# Fitting a minibinder to an MmcQ/YjbR family protein

The surface this binder covers is a patchwork of loops, strands and helix, with aromatic rings and methionines lying among charged side chains. It belongs to an MmcQ/YjbR family DNA-binding protein from Microbacteriaceae.

The target sequence is: MEHPLLFEPGDELVARVRARSLHLPEAVEILTHGRPAFKAGEKGRVFALVGAMMDRSDSVVFKPDPAEDPALRQDARVFIPKYWGASGWLGIDIDRAWPDDADQWTEIGELIETSYRQVALRRQLAVLDAVM

The 69-residue binder starts as: MRMTIEEFFEELERLAEESDDWEEPFDIFFNRYLEHRKESGDDDYEEPDEFASTMAYRFDVMRWRKKNQ

This is the structural model for those sequences.
Amino acid sequence: MEHPLLFEPGDELVARVRARSLHLPEAVEILTHGRPAFKAGEKGRVFALVGAMMDRSDSVVFKPDPAEDPALRQDARVFIPKYWGASGWLGIDIDRAWPDDADQWTEIGELIETSYRQVALRRQLAVLDAVM
Amino acid sequence: MRMTIEEFFEELERLAEESDDWEEPFDIFFNRYLEHRKESGDDDYEEPDEFASTMAYRFDVMRWRKKNQ
């Protein structure tokens, strides 16, 4: 790694994204290029990445439901990450006032689950739907 | 895409260092990858999101280095 780490161990923003990611079936956390990411299984696809870029580290990269994409693109917090956008991925800025913004974390959790649904295997989705 | 992933990025970074606009080779190479994947339909190619992740990372690191020289 030829750049500084984006997050210290125990970062509160990362911890909140982790909590909303790791409850999903077979979800695992990895470091990809020094950034926390969550995959739908050890050989699965990434569904959430924390820290879109060094200058925009308080963010999550996710793949939206195509039906929600137009509305999301009009949200001031949402941006198109370089290169990721060509495959339909978006980024969302996270406000670190998280202790006082439960609505933000509910929204982030919903975006993460939706992203999981875009990349997960049918068997993983069946498990998710069964546990409600 | 007949190069290894490492050879691909080595060439990309070399071209970027030689260019007046270092960002342009990144965009050109990414667009070539997208065009090639559409034409091939081959499952042996790296998934677009994984490739995009590596492209974005390499771009971000080079931008950081340019700012900190």

All structures and binding changes here are computed, not measured. Each trial alters the parent sequence, meaning the best design so far, and is judged against it; only improvements are carried forward. Swaps are always in the binder, and other residues are the target's unless marked otherwise.

## The charged contacts and their neighbours

What does aspartate 27 to tryptophan do to binding, given that the aspartate forms a salt bridge with target Lys82 and a hydrogen bond with Tyr83?

It is predicted to impair binding. The tryptophan rests against Ala86 and the binder sits differently. A nonpolar contact apparently cannot replace the polar pairing.

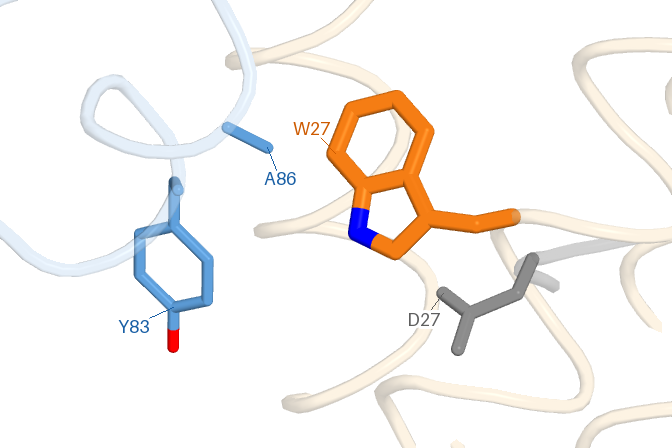
Aspartate 27 (gray) to tryptophan (orange), with target Tyr83 and Ala86 in blue. Dashes in these pictures mark polar contacts in a single prediction; the text goes by what most predictions agree on, which may be fewer bonds.

Binder Asp60 pairs with Arg35, lies against Met53 and Met54, and hydrogen-bonds to the Met54 backbone. Is aspartate 60 to leucine favourable?

No, it is predicted to be highly unfavourable, and no reliable binding arrangement emerges. Leucine is similar in size but can form neither polar link, which probably explains the loss.

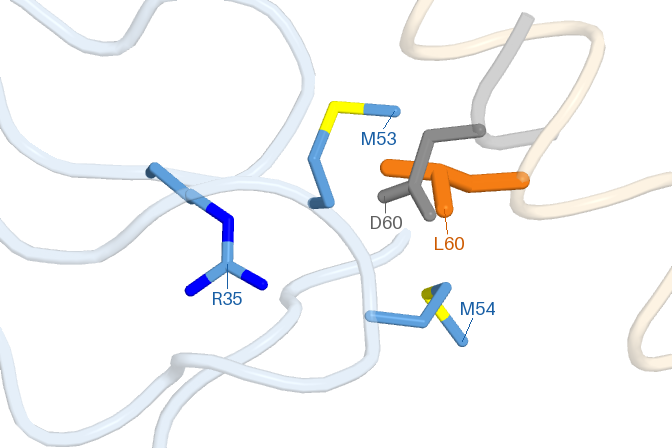
Aspartate 60 to leucine, with target Arg35, Met53 and Met54.

How does complex formation respond to glutamate 46 to glutamine, serine 53 to asparagine, alanine 56 to glutamine and lysine 67 to arginine together? Beforehand, the glutamate has no lasting partner, the serine touches Trp84, the alanine grazes Lys82, Tyr83 and Trp84, and the lysine pairs with Asp55.

Complex formation is predicted to be favoured, and all four swaps enter the parent sequence. Binder Asn53 adds a hydrogen bond to Thr32, binder Gln56 leans on Tyr83, the arginine keeps the salt bridge, and position 46 stays free. Longer polar side chains may reach the target better, though no single swap can be credited.

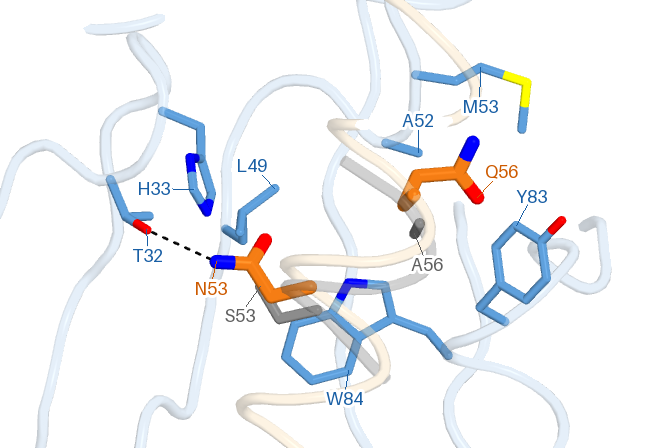
Serine 53 to asparagine and alanine 56 to glutamine, with target Thr32, Tyr83 and Trp84.

Is there any benefit from tyrosine 57 to isoleucine, where the tyrosine lies against His3 and His33 and hydrogen-bonds to His3?

None: it is a large predicted liability. Isoleucine keeps only His33, and binder Val61 and Trp64 also lose His3. The ring and its hydroxyl seem to organise this corner.

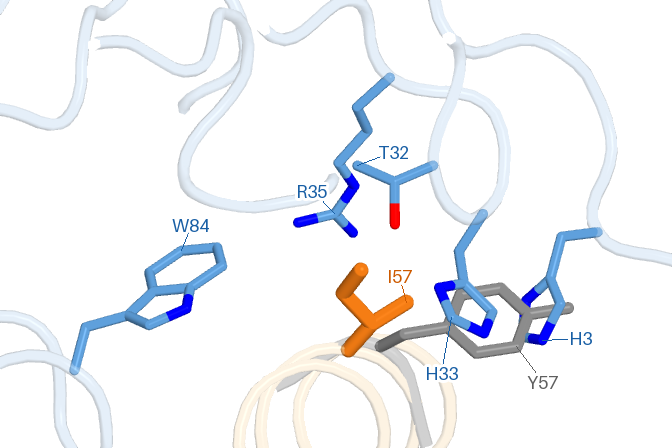
Tyrosine 57 to isoleucine, with target His3 and His33.

## Around target Tyr83 and Trp84

Binder Ala52 nestles against Tyr83 and Trp84. What does alanine 52 to threonine do?

It greatly impairs modelled binding. Threonine retains only Tyr83, the binder shifts, and binder Asp49 loses Arg45, Trp84 and Trp89, although contacts form elsewhere. The space is probably too tight for a branched side chain.

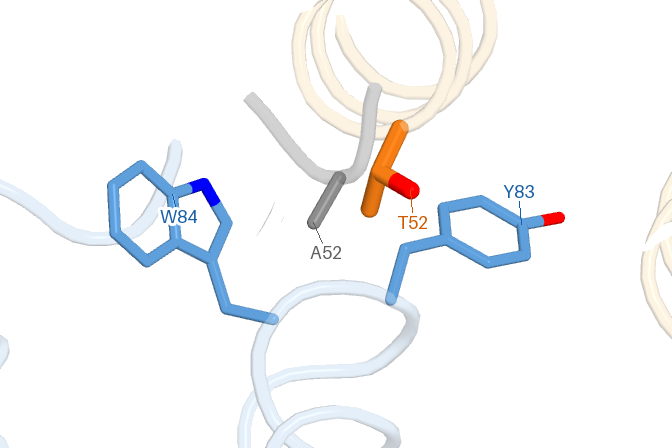
Alanine 52 to threonine, with target Tyr83 and Trp84.

Is proline 48 to methionine a favourable change, where the proline only brushes Ser87?

Yes, the prediction is favourable, and the parent sequence takes it. Methionine settles against Ser87, binder Gln46 reaches Arg45 and the Gly44 backbone, and binder Gln56 hydrogen-bonds to the backbone of target Ala52. Longer reach may help, as may freeing the helix from proline's rigid ring.

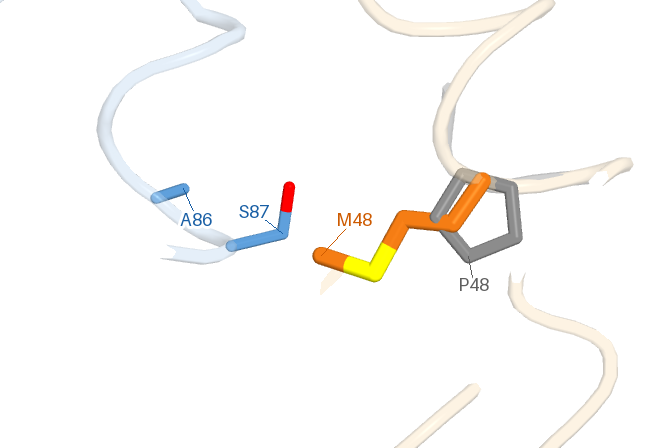
Proline 48 to methionine, with target Ala86 and Ser87.

What follows from combining phenylalanine 26 to tyrosine, phenylalanine 30 to leucine, glutamine 56 to asparagine and phenylalanine 59 to lysine? All four old residues touch Tyr83, the first only faintly. Position 30 also meets Ala86, position 59 meets Lys82, and the glutamine hydrogen-bonds to Arg35 and the target's Ala52 backbone.

Complex formation is predicted to be strongly disfavoured, and the binder cannot be placed reliably. The new lysine may repel Lys82, but the four effects cannot be separated.

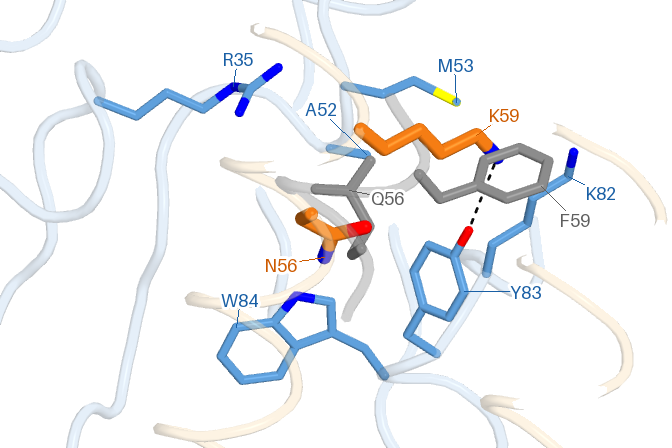
Glutamine 56 to asparagine and phenylalanine 59 to lysine, with target Arg35, Lys82 and Tyr83.

Does binding gain from phenylalanine 30 to tryptophan, asparagine 53 to phenylalanine, glutamine 56 to lysine and aspartate 60 to asparagine? Between them, the old residues cover Tyr83, Trp84, Ala86, Met53 and Met54, with polar links that include Thr32 and Arg35.

No, the set is a severe predicted liability, leaving no trustworthy complex. Crowding and a more positive charge near Arg35 are both plausible causes.

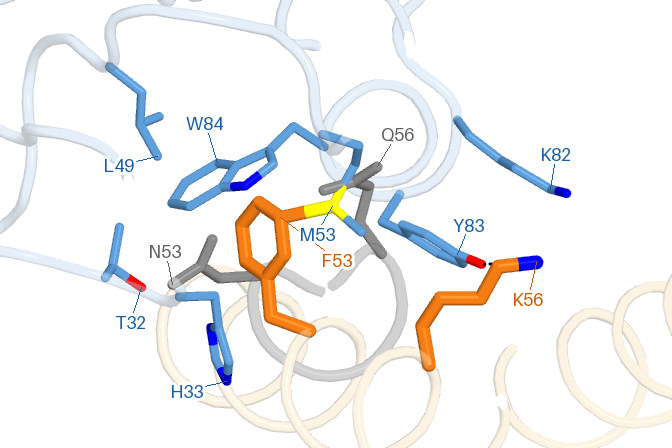
Asparagine 53 to phenylalanine and glutamine 56 to lysine, with target Thr32, Tyr83 and Trp84.

## From the target's N-terminus to its aromatic patch

How does valine 61 to phenylalanine affect binding, given that the valine touches His3?

It weakens predicted binding. The ring meets Met54 instead, and while hydrogen bonds appear elsewhere, binder Gln46 and Asp49 lose contacts. A bulky ring here may nudge the whole helix.

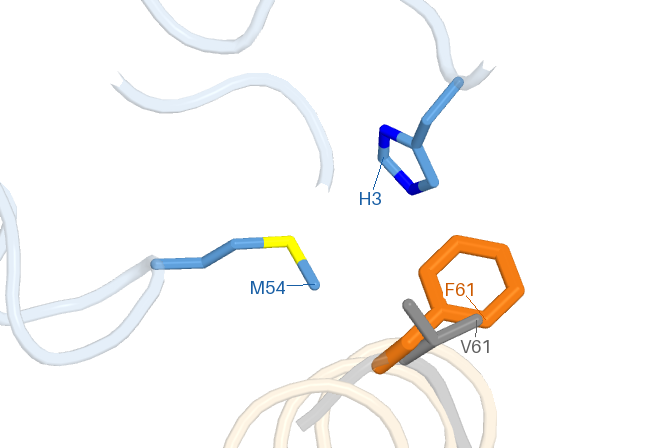
Valine 61 to phenylalanine, with target His3 and Met54.

Binder Trp64 covers His3, Pro4 and Met54. Is tryptophan 64 to alanine favourable?

It is predicted to be neutral, so the tryptophan stays. Alanine makes no lasting contact and a few links lapse elsewhere, but binder Tyr57 picks up Met54, perhaps compensating.

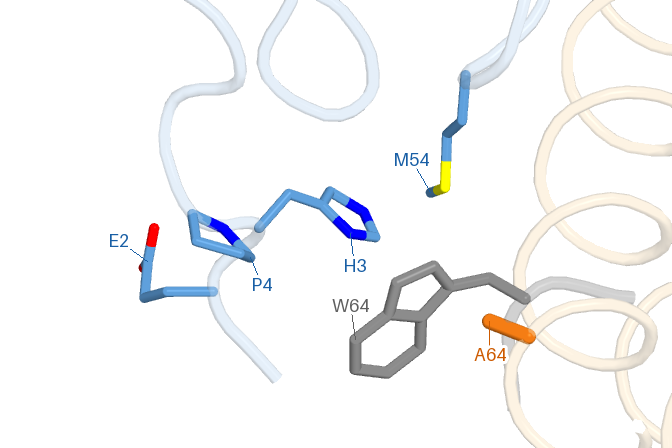
Tryptophan 64 to alanine, with target His3, Pro4 and Met54.

What happens to complex formation with methionine 55 to isoleucine, at a position resting on Tyr83?

It is predicted to be disfavoured. Isoleucine still touches Tyr83, but binder Gln46 loses Arg45 and binder Asp49 loses Trp89. Branching near the backbone may change how the helix sits.

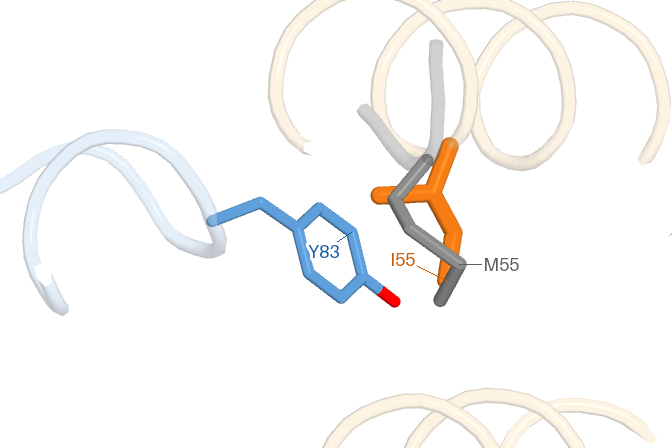
Methionine 55 to isoleucine, with target Tyr83.

Is anything gained from valine 61 to leucine, again replacing the valine that touches His3?

Neither benefit nor harm is predicted, and valine stays. Leucine reaches Met1, while binder Tyr57 loses its hydrogen bond to His3, possibly an even trade.

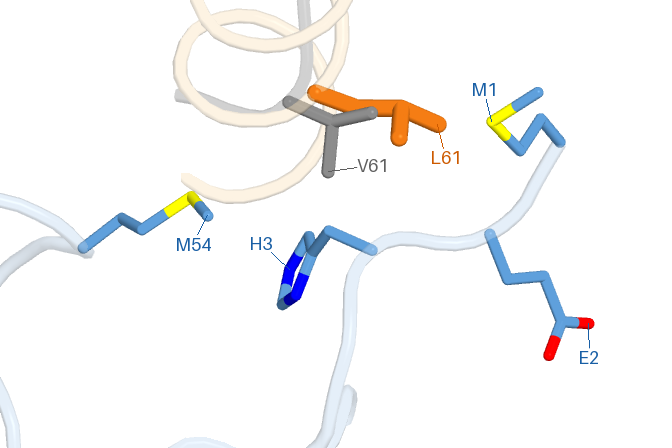
Valine 61 to leucine, with target Met1 and His3.

What do phenylalanine 30 to valine, alanine 52 to arginine, asparagine 53 to serine and threonine 54 to glutamine do together? The phenylalanine touches Tyr83 and Ala86, the alanine Tyr83 and Trp84, and the asparagine Thr32 and Trp84, while the threonine hydrogen-bonds to His33.

They sharply impair predicted binding. Valine loses Ala86 and serine merely rests on Thr32, although arginine adds a hydrogen bond to Ser87 and glutamine stays with His33. Binder Gln46 and Met48 lose their contacts. Reduced packing and crowding at position 52 could both contribute.

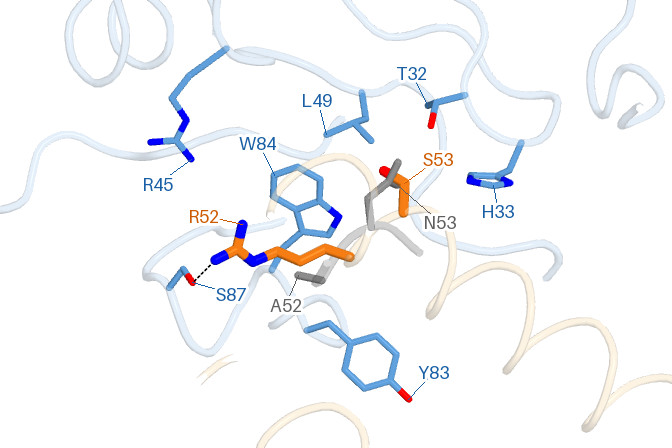
Asparagine 53 to serine and alanine 52 to arginine, with target Thr32, Trp84 and Ser87.

## Near target Lys82, Arg45 and Ala86

Binder Phe59 lies against Lys82 and Tyr83. Is phenylalanine 59 to glutamate a favourable change?

Yes, it is predicted to be favourable and joins the parent sequence. Glutamate forms a salt bridge with Lys82 and hydrogen-bonds to Tyr83 while still resting on it. Elsewhere, binder Arg63 gains Met54 and binder Asp49 loses Trp89. An acid probably suits the lysine's charge and the tyrosine's polarity better than a plain ring does.

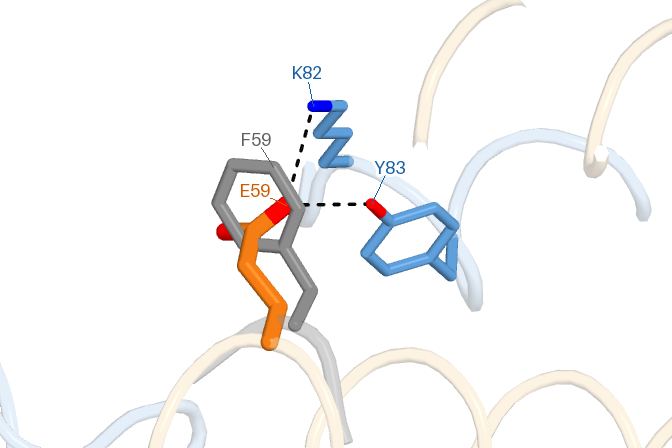
Phenylalanine 59 to glutamate, with target Lys82 and Tyr83.

How does the complex fare with glutamine 46 to tyrosine, where the glutamine leans on Arg45?

Its formation is predicted to be strongly disfavoured. Tyrosine finds no stable partner, and binder Gln56 leaves Tyr83 for target Ala52 and Trp84. These contacts do not readily explain so large a drop.

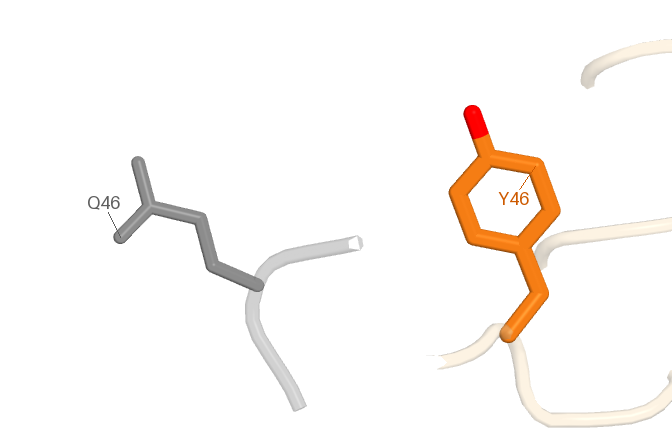
Glutamine 46 to tyrosine in an overlay of the two binders.

Does any benefit come from phenylalanine 30 to asparagine, replacing the ring that spans Tyr83 and Ala86?

None: it is a major liability in the prediction. Asparagine touches only Tyr83, and is probably too small and polar to cover this patch.

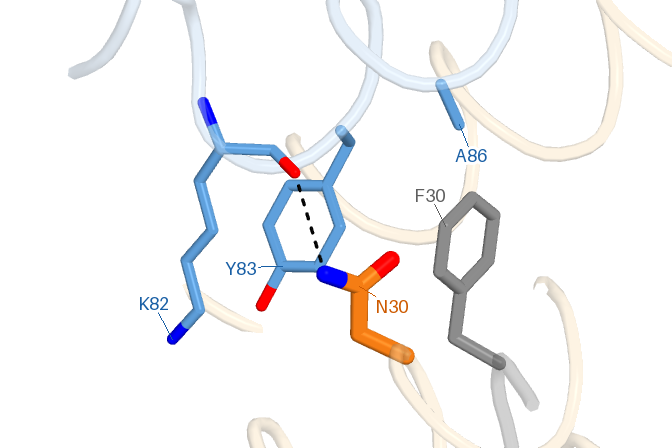
Phenylalanine 30 to asparagine, with target Tyr83 and Ala86.

What does glutamine 46 to glutamate do, restoring the starting residue where the glutamine touches Arg45?

It leaves predicted binding about unchanged, and glutamine stays. Glutamate holds no steady contact, which suggests that touching Arg45 from this position matters little.

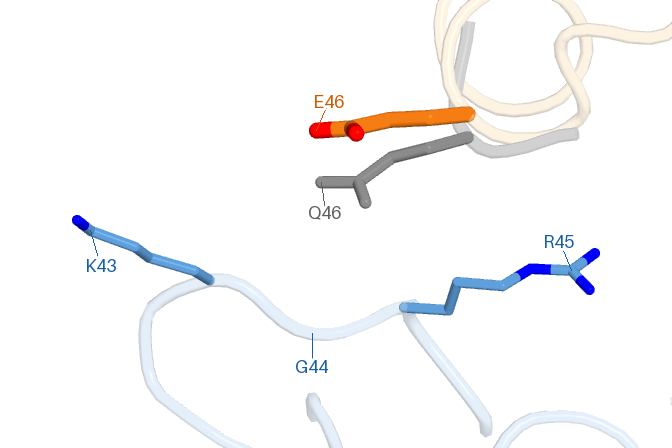
Glutamine 46 to glutamate, with target Lys43, Gly44 and Arg45.

Is it favourable to combine glutamine 46 to tryptophan, glutamine 56 to glutamate, tyrosine 57 to isoleucine and aspartate 60 to tyrosine? In order, the old residues touch Arg45; Met53 and Tyr83; His3 and His33; and Arg35, Met53 and Met54.

No, the prediction is very unfavourable, with no dependable placement of the binder. Replacing binder Tyr57 or Asp60 is costly even alone, so both are suspects, though neither is isolated here.

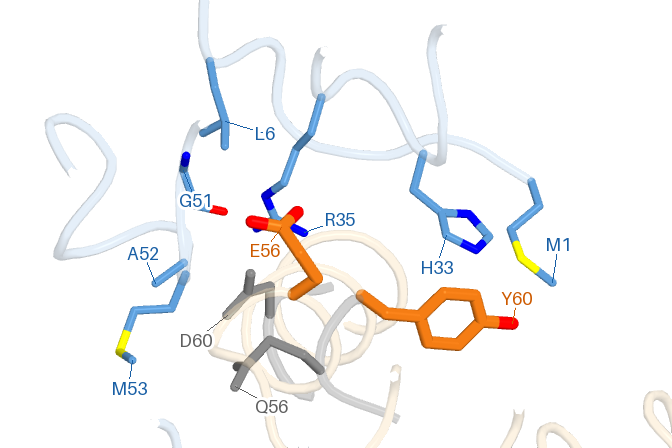
Glutamine 56 to glutamate and aspartate 60 to tyrosine, overlaid beside target His33, Arg35 and Met53.

Binder Leu34 rests on Ala86. What does leucine 34 to phenylalanine mean for complex formation?

It is predicted to be heavily disfavoured. The ring makes no lasting contact, and binder Met48, Gln56 and Arg63 lose Ser87, Tyr83 and Met54 respectively, though the glutamine finds other partners. The larger side chain may disturb how the binder's helices sit.

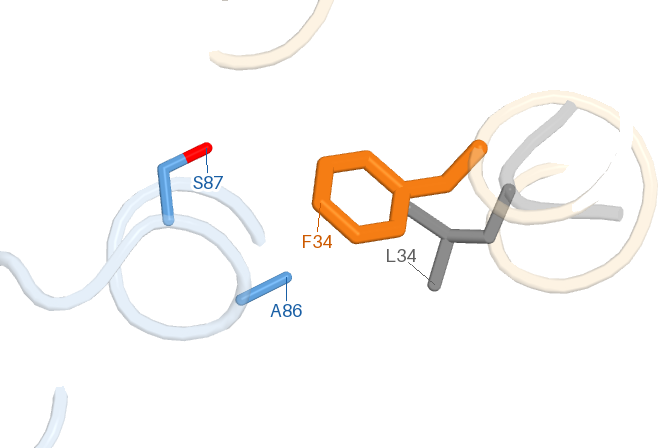
Leucine 34 to phenylalanine, with target Ala86 and Ser87.

## The whole interface

The best design carries glutamate 46 to glutamine, proline 48 to methionine, serine 53 to asparagine, alanine 56 to glutamine, phenylalanine 59 to glutamate and lysine 67 to arginine. It is predicted to bind far better than the start, with a confidently modelled interface.

Its sequence is: MRMTIEEFFEELERLAEESDDWEEPFDIFFNRYLEHRKESGDDDYQEMDEFANTMQYREDVMRWRKRNQ

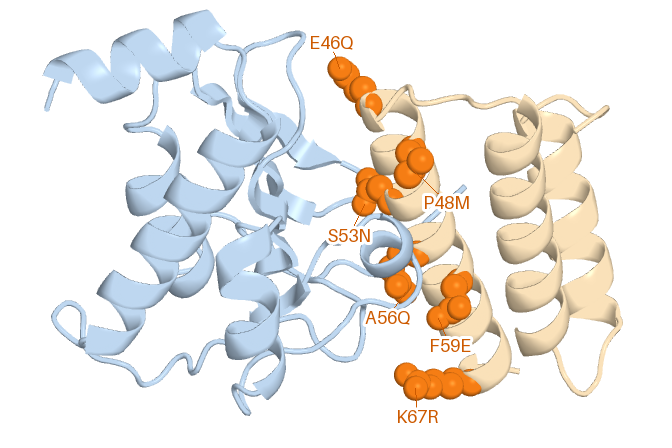
The final complex, with the target pale blue, the binder pale orange and the changed side chains as orange spheres.

The predictions favour a binder that meets the target's positive charges with acids: binder Asp27 and Glu59 at Lys82, and binder Asp60 at Arg35. Binder Asp49 also pairs with Arg45, though it is never swapped. For packing, they favour binder Phe30, Leu34, Met48 and Met55 around Tyr83, Ala86 and Ser87, a small alanine at position 52, and a tyrosine at 57 against the histidines. Binder Asn53, Gln56 and Arg67 are supported only as part of a group.

Predicted binding tolerates glutamate at binder position 46, leucine at 61 and alanine at 64. The predictions argue against aromatic rings at 34, 46 and 61, branching near the backbone at 52, 55 and 57, a small polar residue at 30, and nonpolar replacements for the acids at 27 and 60.